Student: The target is molybdenum cofactor biosynthesis protein B: MSHQDHEAEAPKSLALGILTLSDTRGEAEDRSGAQLKELLSGAGHRIEAYAVIREDPGLIEATLKDWLAKPLDAIVTNGGTGLTSRDGTIEVARRLMQKELEGFGELFRFLSFQQIGPAGMLSRSTAGLASGKILVCLPGSTKAVRLAAARLLIPELPHMVREARR

The starting minibinder is: MPPFVVRPESENFWLISFDDNFDEDPSREEALRYAEENGLEILEVNDKAAVLRIRDPDGRRGIIFFRSPEEEERRRR

Folding the sequences together gives this model.
């Protein structure tokens, strides 16, 4: 019993979806998505869905709903998190979440502040429970995805997924 | 001499960083040279991601980021 619980808490190979939101990049130009895939696959996870789509809230919602129905453990988005009318990723994601993990965005901005000072307040991000999975939304820069992957997702995503399954 | 900081993310994965803020990546050539000089096996050079995949002598896998072509162009100006 306790051995199984201990082993279940060890880092696990998760089935992940990586979604890039960009009005300007295709797959060939998606360096932030490529770095996110390299970091998470390097940590032992499986990238089982990947796409680059436009920053269109309707398309984002349709894609996330489709992916939430797949046998994925978590979905990590990057892009579409700024303040313009085209930046709807976080707002769409929140509508799909049953619970938001506010601590994710708080820690991300704290880490961003350590890197870039007060400009870090604009580093919008979130994570939460959606349909029994973890949904994570990150900014679209390579710096942002490295920070989130190295400091938050690699250490804690398996634990977050386990909590989402309870 | 290369500074830098191995950030073990698990028993079997390392993230090698030349800068705590990820602002000062080595060039592609510098990353390759670092791997050779430190006995790291080069498993893959992924130019799209600007990532060098490596394996250390103990068999642990790792990643070294390097400057993208865009960043290299910017630095020459």
């Amino acid at each position: 019993m306790s051995h199984q619980d201990h082993e279940a808490e060890a880092p696990k190979s998760l089935a992940l979806g990586i979604l890039t939101l960009s009005d300007t990049r295709g797959e060939a130009e998606d360096r932030s998505g490529a770095q996110l895939k390299e970091l998470l696959s390097g940590a032992g996870h499986r990238i089982e869905a990947y796409a680059v789509i436009r920053e269109d809230p309707g398309l984002i919602e349709a894609t996330l709903k489709d992916w939430l129905a797949k046998p994925l453990d978590a979905i990590v988005t990057n892009g579409g998190t700024g303040l313009t009318s085209r930046d709807g990723t976080i707002e769409v994601a929140r509508r799909l979440m049953q619970k938001e993990l506010e601590g994710f965005g708080e820690l991300f901005r704290f880490l961003s502040f350590q890197q870039i000072g007060p400009a870090g307040m604009l580093s919008r991000s979130t994570a939460g429970l959606a349909s029994g999975k973890i949904l994570v939304c990150l900014p679209g820069s390579t710096k942002a995805v490295r920070l989130a992957a190295a400091r938050l997702l690699i250490p804690e995503l398996p634990h977050m997924v386990r909590e989402a399954r309870r | 001499m290369p500074p830098f900081v191995v950030r073990p993310e698990s028993e079997n994965f390392w993230l090698i960083s030349f800068d705590d803020n990820f602002d000062e990546d080595p060039s592609r050539e510098e990353a390759l040279r670092y791997a050779e000089e430190n006995g790291l096996e080069i498993l893959e050079v992924n130019d799209k991601a600007a990532v060098l995949r490596i394996r250390d002598p103990d068999g642990r896998r790792g990643i070294i980021f390097f400057r993208s072509p865009e960043e290299e162009e910017r630095r020459r100006r």

Tutor: All structures and changes in binding here are computed predictions, with nothing measured in a lab.

Student: What does editing the binder's alanine 50 to serine do?

Tutor: Predicted affinity is about the same. On strand 4, alanine only grazes the target's Arg31 and Gln35, whereas serine's hydroxyl can hydrogen-bond to Arg31. Even so, the starting design remains the incumbent, the best so far and the basis for the next step.

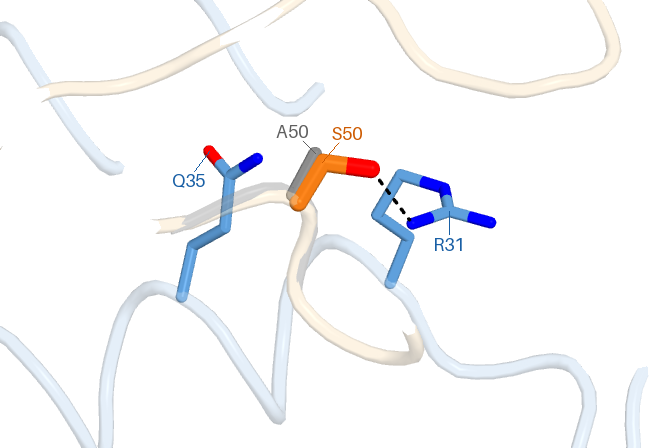
Alanine 50 to serine near target Arg31 and Gln35, with the old side chain gray, the new one orange and target residues blue. Each close-up shows one of several predicted models, with close polar atoms joined by dashes; the description keeps to bonds found in a majority of the models.

Student: What about lysine 48 to valine with phenylalanine 65 to tyrosine?

Tutor: That scores below the incumbent. Lys48, in a loop, hydrogen-bonds to the backbone of target Glu27 and rests against Ala28 and Ala34. Phe65, on strand 5, nestles among target Gln35, Leu39 and Arg146. The variant cannot be placed reliably, so its contacts are unknown.

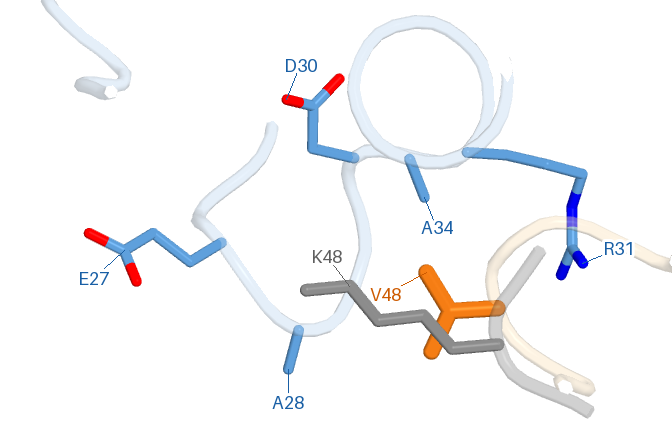
Lysine 48 to valine, with target Glu27, Ala28, Arg31 and Ala34.

Student: And aspartate 25 to glutamate with phenylalanine 65 to tyrosine?

Tutor: Predicted affinity is much lower. Both original residues meet target Arg146, the loop's Asp25 through a salt bridge. Lengthening one and adding a hydroxyl to the other may disturb that shared site, but the new pose is too uncertain to tell.

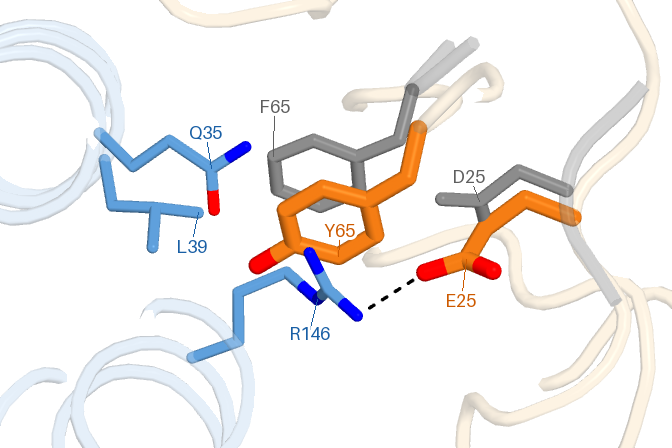
Phenylalanine 65 to tyrosine and aspartate 25 to glutamate, with target Gln35, Leu39 and Arg146.

Student: How does alanine 50 to aspartate fare?

Tutor: It scores about level with the incumbent. The carboxylate turns a glancing contact with target Arg31 into a salt bridge. As with serine, the cost of taking polar groups out of water may offset the new bond.

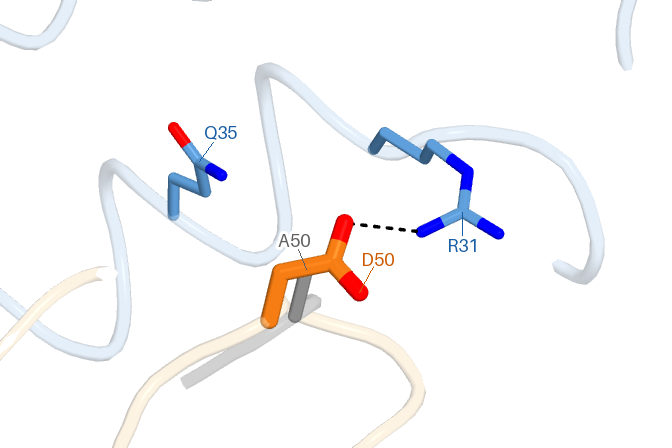
Alanine 50 to aspartate beside target Arg31 and Gln35.

Student: What of phenylalanine 13 to leucine plus phenylalanine 65 to tryptophan?

Tutor: The pair scores below the incumbent. Phe13, on strand 2, covers target Gly42 and Ala43, small residues that leave room for a ring. Leucine offers less surface and tryptophan needs more space, but no dependable pose shows what either does.

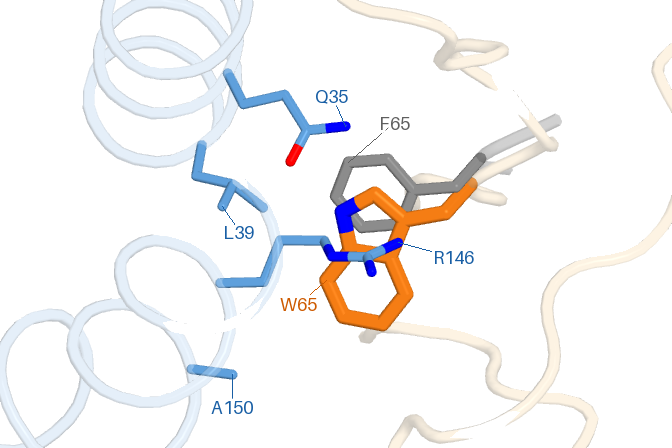
Phenylalanine 65 to tryptophan, with target Gln35, Leu39, Arg146 and Ala150.

Student: And proline 26 to valine with phenylalanine 65 to leucine?

Tutor: Predicted affinity hardly moves. Loop position 26 has no lasting contact either way. Leu65 keeps target Arg146 but gives up Gln35 and Leu39, and binder Asp25 loses its salt bridge. Binder Leu15 and Phe22 now reach target Ala150, perhaps compensating.

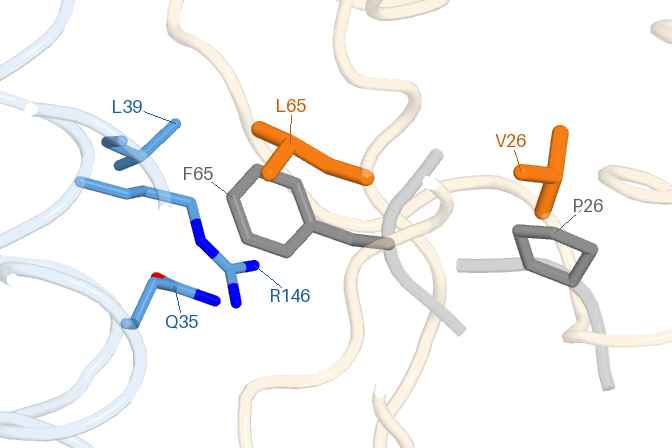
Phenylalanine 65 to leucine and proline 26 to valine, with target Gln35, Leu39 and Arg146.

Student: What does phenylalanine 65 to tryptophan do alone?

Tutor: Predicted affinity is lower, so this edit is enough to cause a loss. The larger ring may not fit among target Gln35, Leu39 and Arg146, although the variant's placement is uncertain.

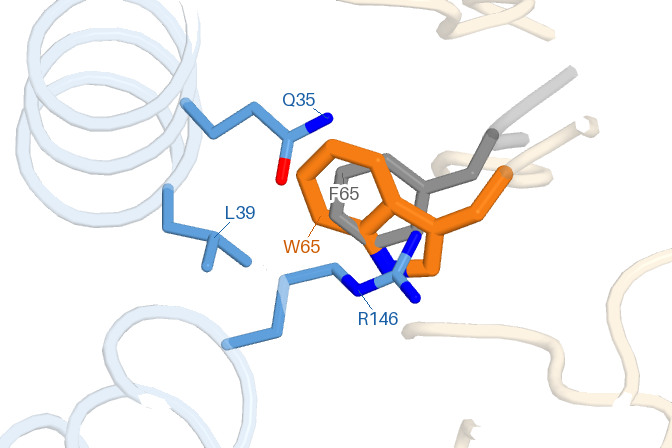
Phenylalanine 65 to tryptophan near target Gln35, Leu39 and Arg146.

Student: How about isoleucine 63 to arginine?

Tutor: It roughly ties with the incumbent. Ile63, on strand 5, lies against target Glu38 and Leu39. Arginine forms a salt bridge with Glu38 but leaves Leu39, as does binder Leu15, and binder Asn46 loses its hydrogen bond to Glu38. The gains and losses seem to cancel.

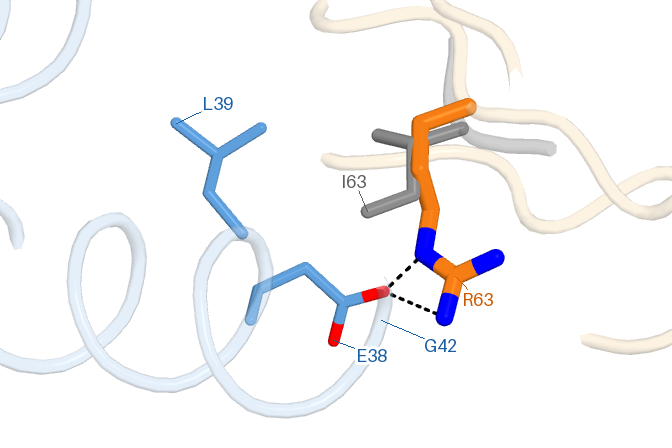
Isoleucine 63 to arginine, with target Glu38, Leu39 and Gly42.

Student: And leucine 15 to methionine with phenylalanine 65 to glutamate?

Tutor: This scores far below the incumbent. Leu15, on strand 2, and Phe65 both touch target Leu39. Burying a charge beside that hydrophobic residue is probably costly, but there is no trustworthy pose, and methionine may contribute.

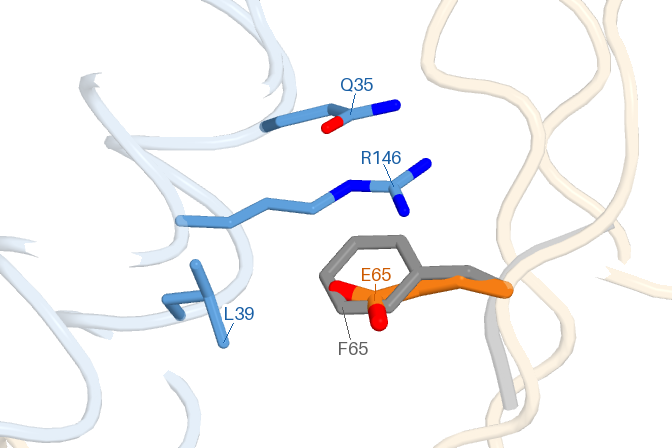
Phenylalanine 65 to glutamate, with the variant overlaid on the earlier pose beside target Gln35, Leu39 and Arg146.

Student: What about glutamate 9 to valine, phenylalanine 18 to glycine and alanine 50 to serine?

Tutor: Predicted affinity is much higher, and all three edits pass into a new incumbent. On strand 1, Glu9 has no steady partner, whereas valine settles against target Ala150 and Ile154, a nonpolar patch suited to it. Loop position 18 makes no lasting contact before or after, Ser50 hydrogen-bonds to target Arg31, and binder Phe22 gains target Ala150. Serine alone changes little, so valine's packing is a plausible cause, but this step cannot separate it from a loop adjustment around glycine.

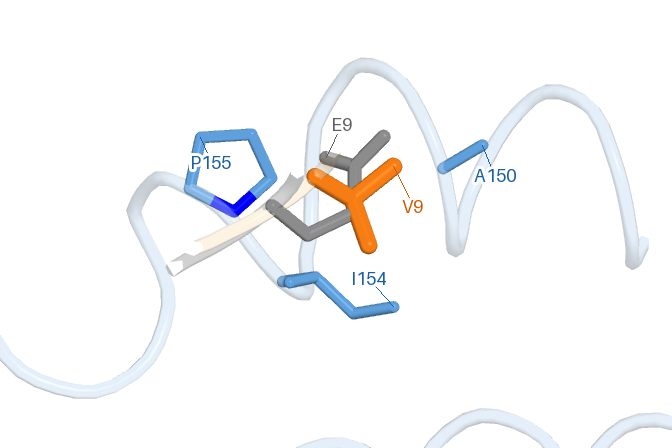
Glutamate 9 to valine, with target Ala150, Ile154 and Pro155.

Student: And proline 8 to glutamate with leucine 15 to valine?

Tutor: They score about even with the incumbent, which stays. Position 8, on strand 1, has no stable contact in either form. The shorter Val15 only brushes target Leu39, so a looser contact there seems tolerable.

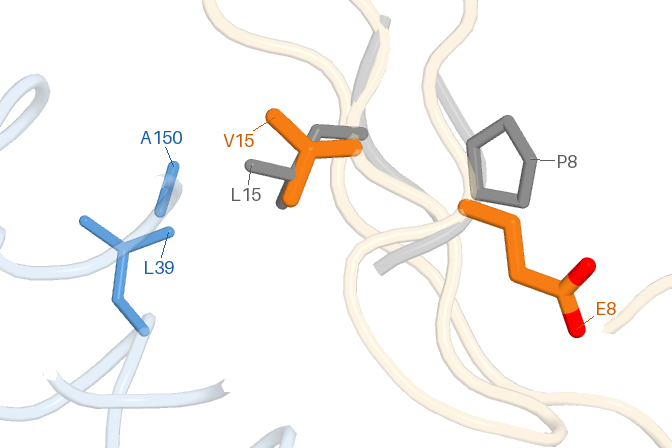
Leucine 15 to valine and proline 8 to glutamate, with target Leu39 and Ala150.

Student: What does aspartate 23 to asparagine do?

Tutor: It scores above the incumbent and takes its place. This loop residue trades a salt bridge with target Lys143 for contact with Gln115, including a hydrogen bond to its backbone. Binder Asn21 also gains a bond to the backbone of target Gln114. An amide can donate hydrogen bonds where a carboxylate cannot, which may seat the loop better.

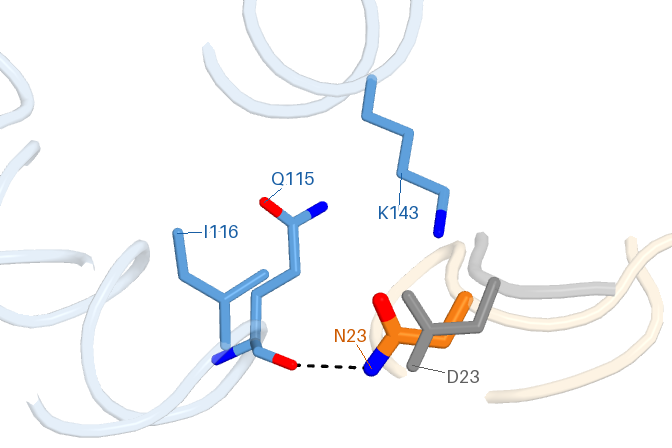
Aspartate 23 to asparagine, with target Gln115, Ile116 and Lys143.

Student: How about arginine 7 to glutamate with proline 8 to glutamate?

Tutor: Predicted affinity is higher, and both edits join the incumbent. Arg7, on strand 1, holds a positive charge near target Arg151, and glutamate replaces that repulsion with a salt bridge. Glu8 finds no steady partner, so the charge reversal is the likelier reason, though it is not isolated.

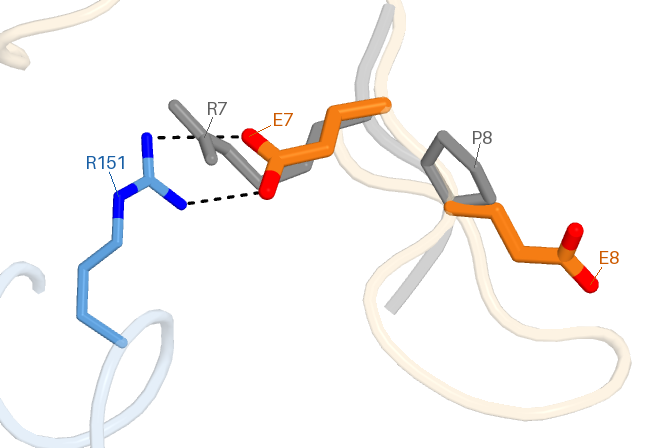
Arginine 7 to glutamate and proline 8 to glutamate, with target Arg151.

Student: And phenylalanine 22 to glutamate with arginine 53 to tyrosine?

Tutor: That scores far below the incumbent. From its loop, Phe22 lies across target Arg146, Leu147, Ala150 and Arg151, and glutamate holds none of them. On strand 4, position 53 exchanges a salt bridge with target Glu38 for contact with Gly42. Both losses may matter.

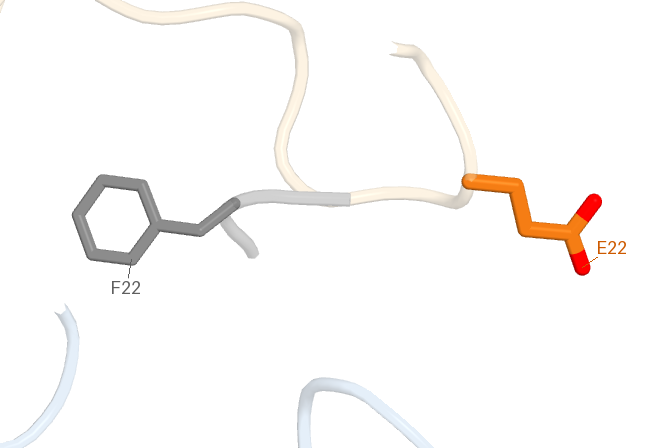
Phenylalanine 22 to glutamate, with the old binder overlaid on the new pose.

Student: What about lysine 48 to asparagine?

Tutor: Predicted affinity is essentially unchanged, so lysine stays. Asparagine lets go of target Ala28 and Asp30 but keeps Ala34 and the hydrogen bonds to Glu27 and Arg31. The positive charge appears dispensable.

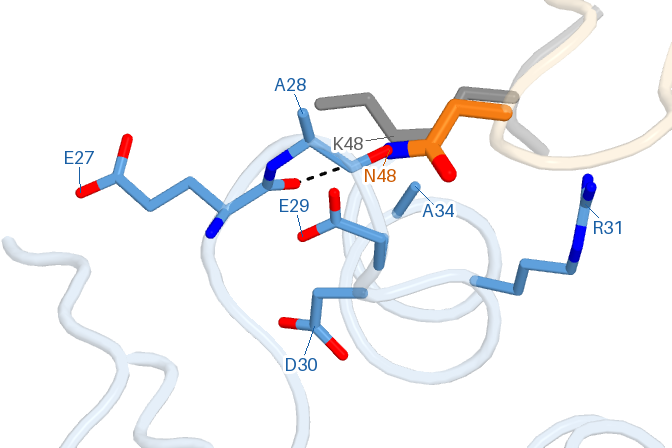
Lysine 48 to asparagine, with target Glu27, Ala28, Asp30, Arg31 and Ala34.

Student: And leucine 15 to phenylalanine with aspartate 47 to asparagine?

Tutor: Predicted affinity is much lower. Phe15 keeps target Leu39 and adds Ala150 and Ile154, but loop position 47 loses its backbone hydrogen bond to target Arg31, and binder Ile63 leaves target Glu38. The bigger ring might wedge the surfaces apart, though the contacts do not establish which edit is responsible.

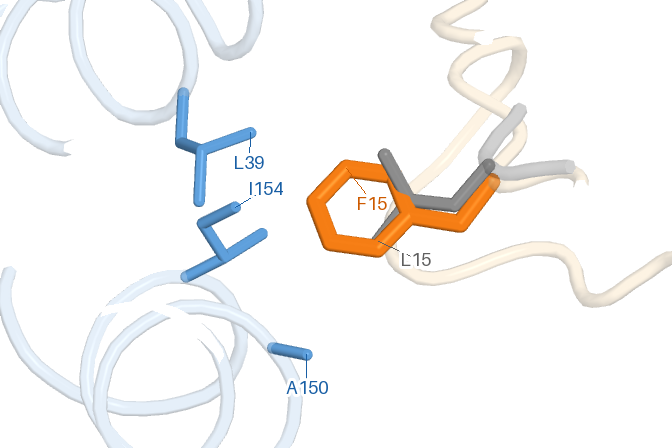
Leucine 15 to phenylalanine, with target Leu39, Ala150 and Ile154.

Student: What does phenylalanine 22 to glutamate do by itself?

Tutor: It scores below the incumbent. The ring's contacts vanish again, along with backbone hydrogen bonds from binder Asp20 and Asn21 to target Arg151 and Gln115, respectively. Despite its arginines, this patch seems to prefer nonpolar packing. The larger drop with Tyr53 suggests that edit adds its own cost.

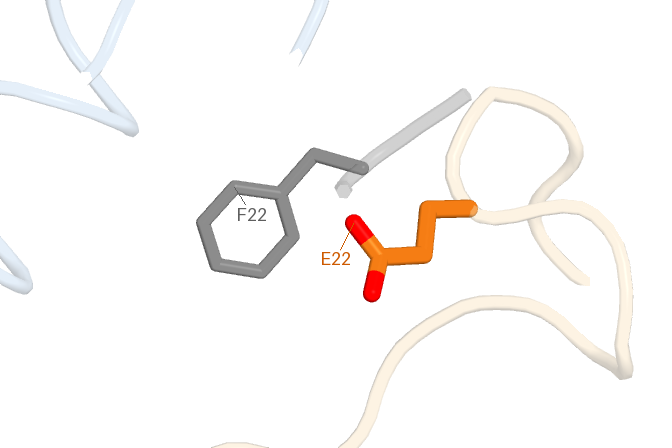
Phenylalanine 22 to glutamate alone, with the old binder superimposed on the new pose.

Student: And lysine 48 to glycine with phenylalanine 65 to glutamine?

Tutor: The pair scores far below the incumbent. Gly48 retains only its backbone bond to target Arg31. Gln65 touches and hydrogen-bonds to target Arg146 but leaves Gln35 and Leu39. Lost packing at either site could explain the drop.

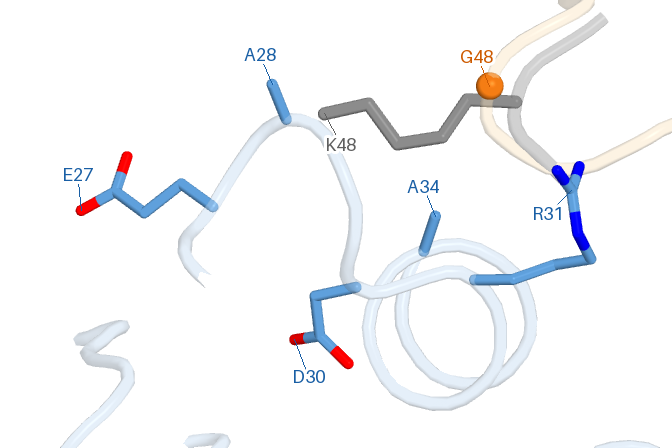
Lysine 48 to glycine, with target Glu27, Ala28, Asp30, Arg31 and Ala34.

Student: Which design is best overall?

Tutor: The incumbent carrying Glu7, Glu8, Val9, Gly18, Asn23 and Ser50 scores far above the start, with a confidently predicted interface: MPPFVVEEVSENFWLISGDDNFNEDPSREEALRYAEENGLEILEVNDKASVLRIRDPDGRRGIIFFRSPEEEERRRR

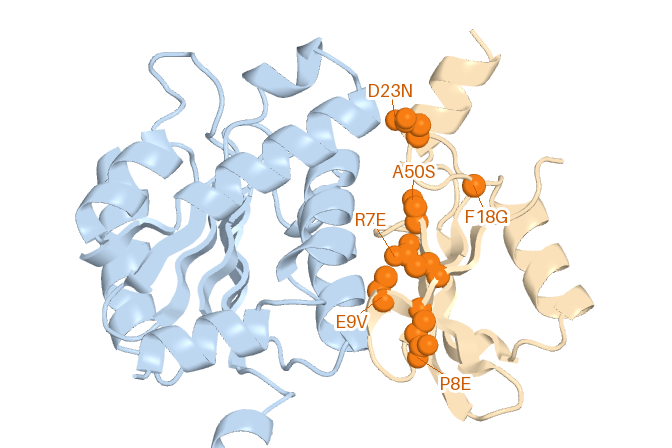
The final complex, with the target pale blue, the binder pale orange and side chains that differ from the start as orange spheres.

Student: So what does this target want from a binder?

Tutor: The predictions favor hydrophobic side chains against its helices: binder Phe13, Leu15, Ile63 and Phe65 around target Leu39, binder Val9 on target Ile154, and binder Phe22 across target Leu147 and Ala150. Around these, they favor complementary charges, with binder Glu7, Asp25, Arg53 and Glu70 facing target Arg151, Arg146, Glu38 and Arg31, respectively. They also favor an amide at binder position 23 beside target Gln115, and backbone bonds from binder positions 47 and 48 to target Arg31, with lysine or asparagine at 48.

They argue against glutamate at binder position 22 and tryptophan at 65, where leucine appears tolerated. Polar residues at 65, valine or glycine at 48, tyrosine at 53, and Phe15 with Asn47 also look unfavorable, though that evidence comes only from combined edits.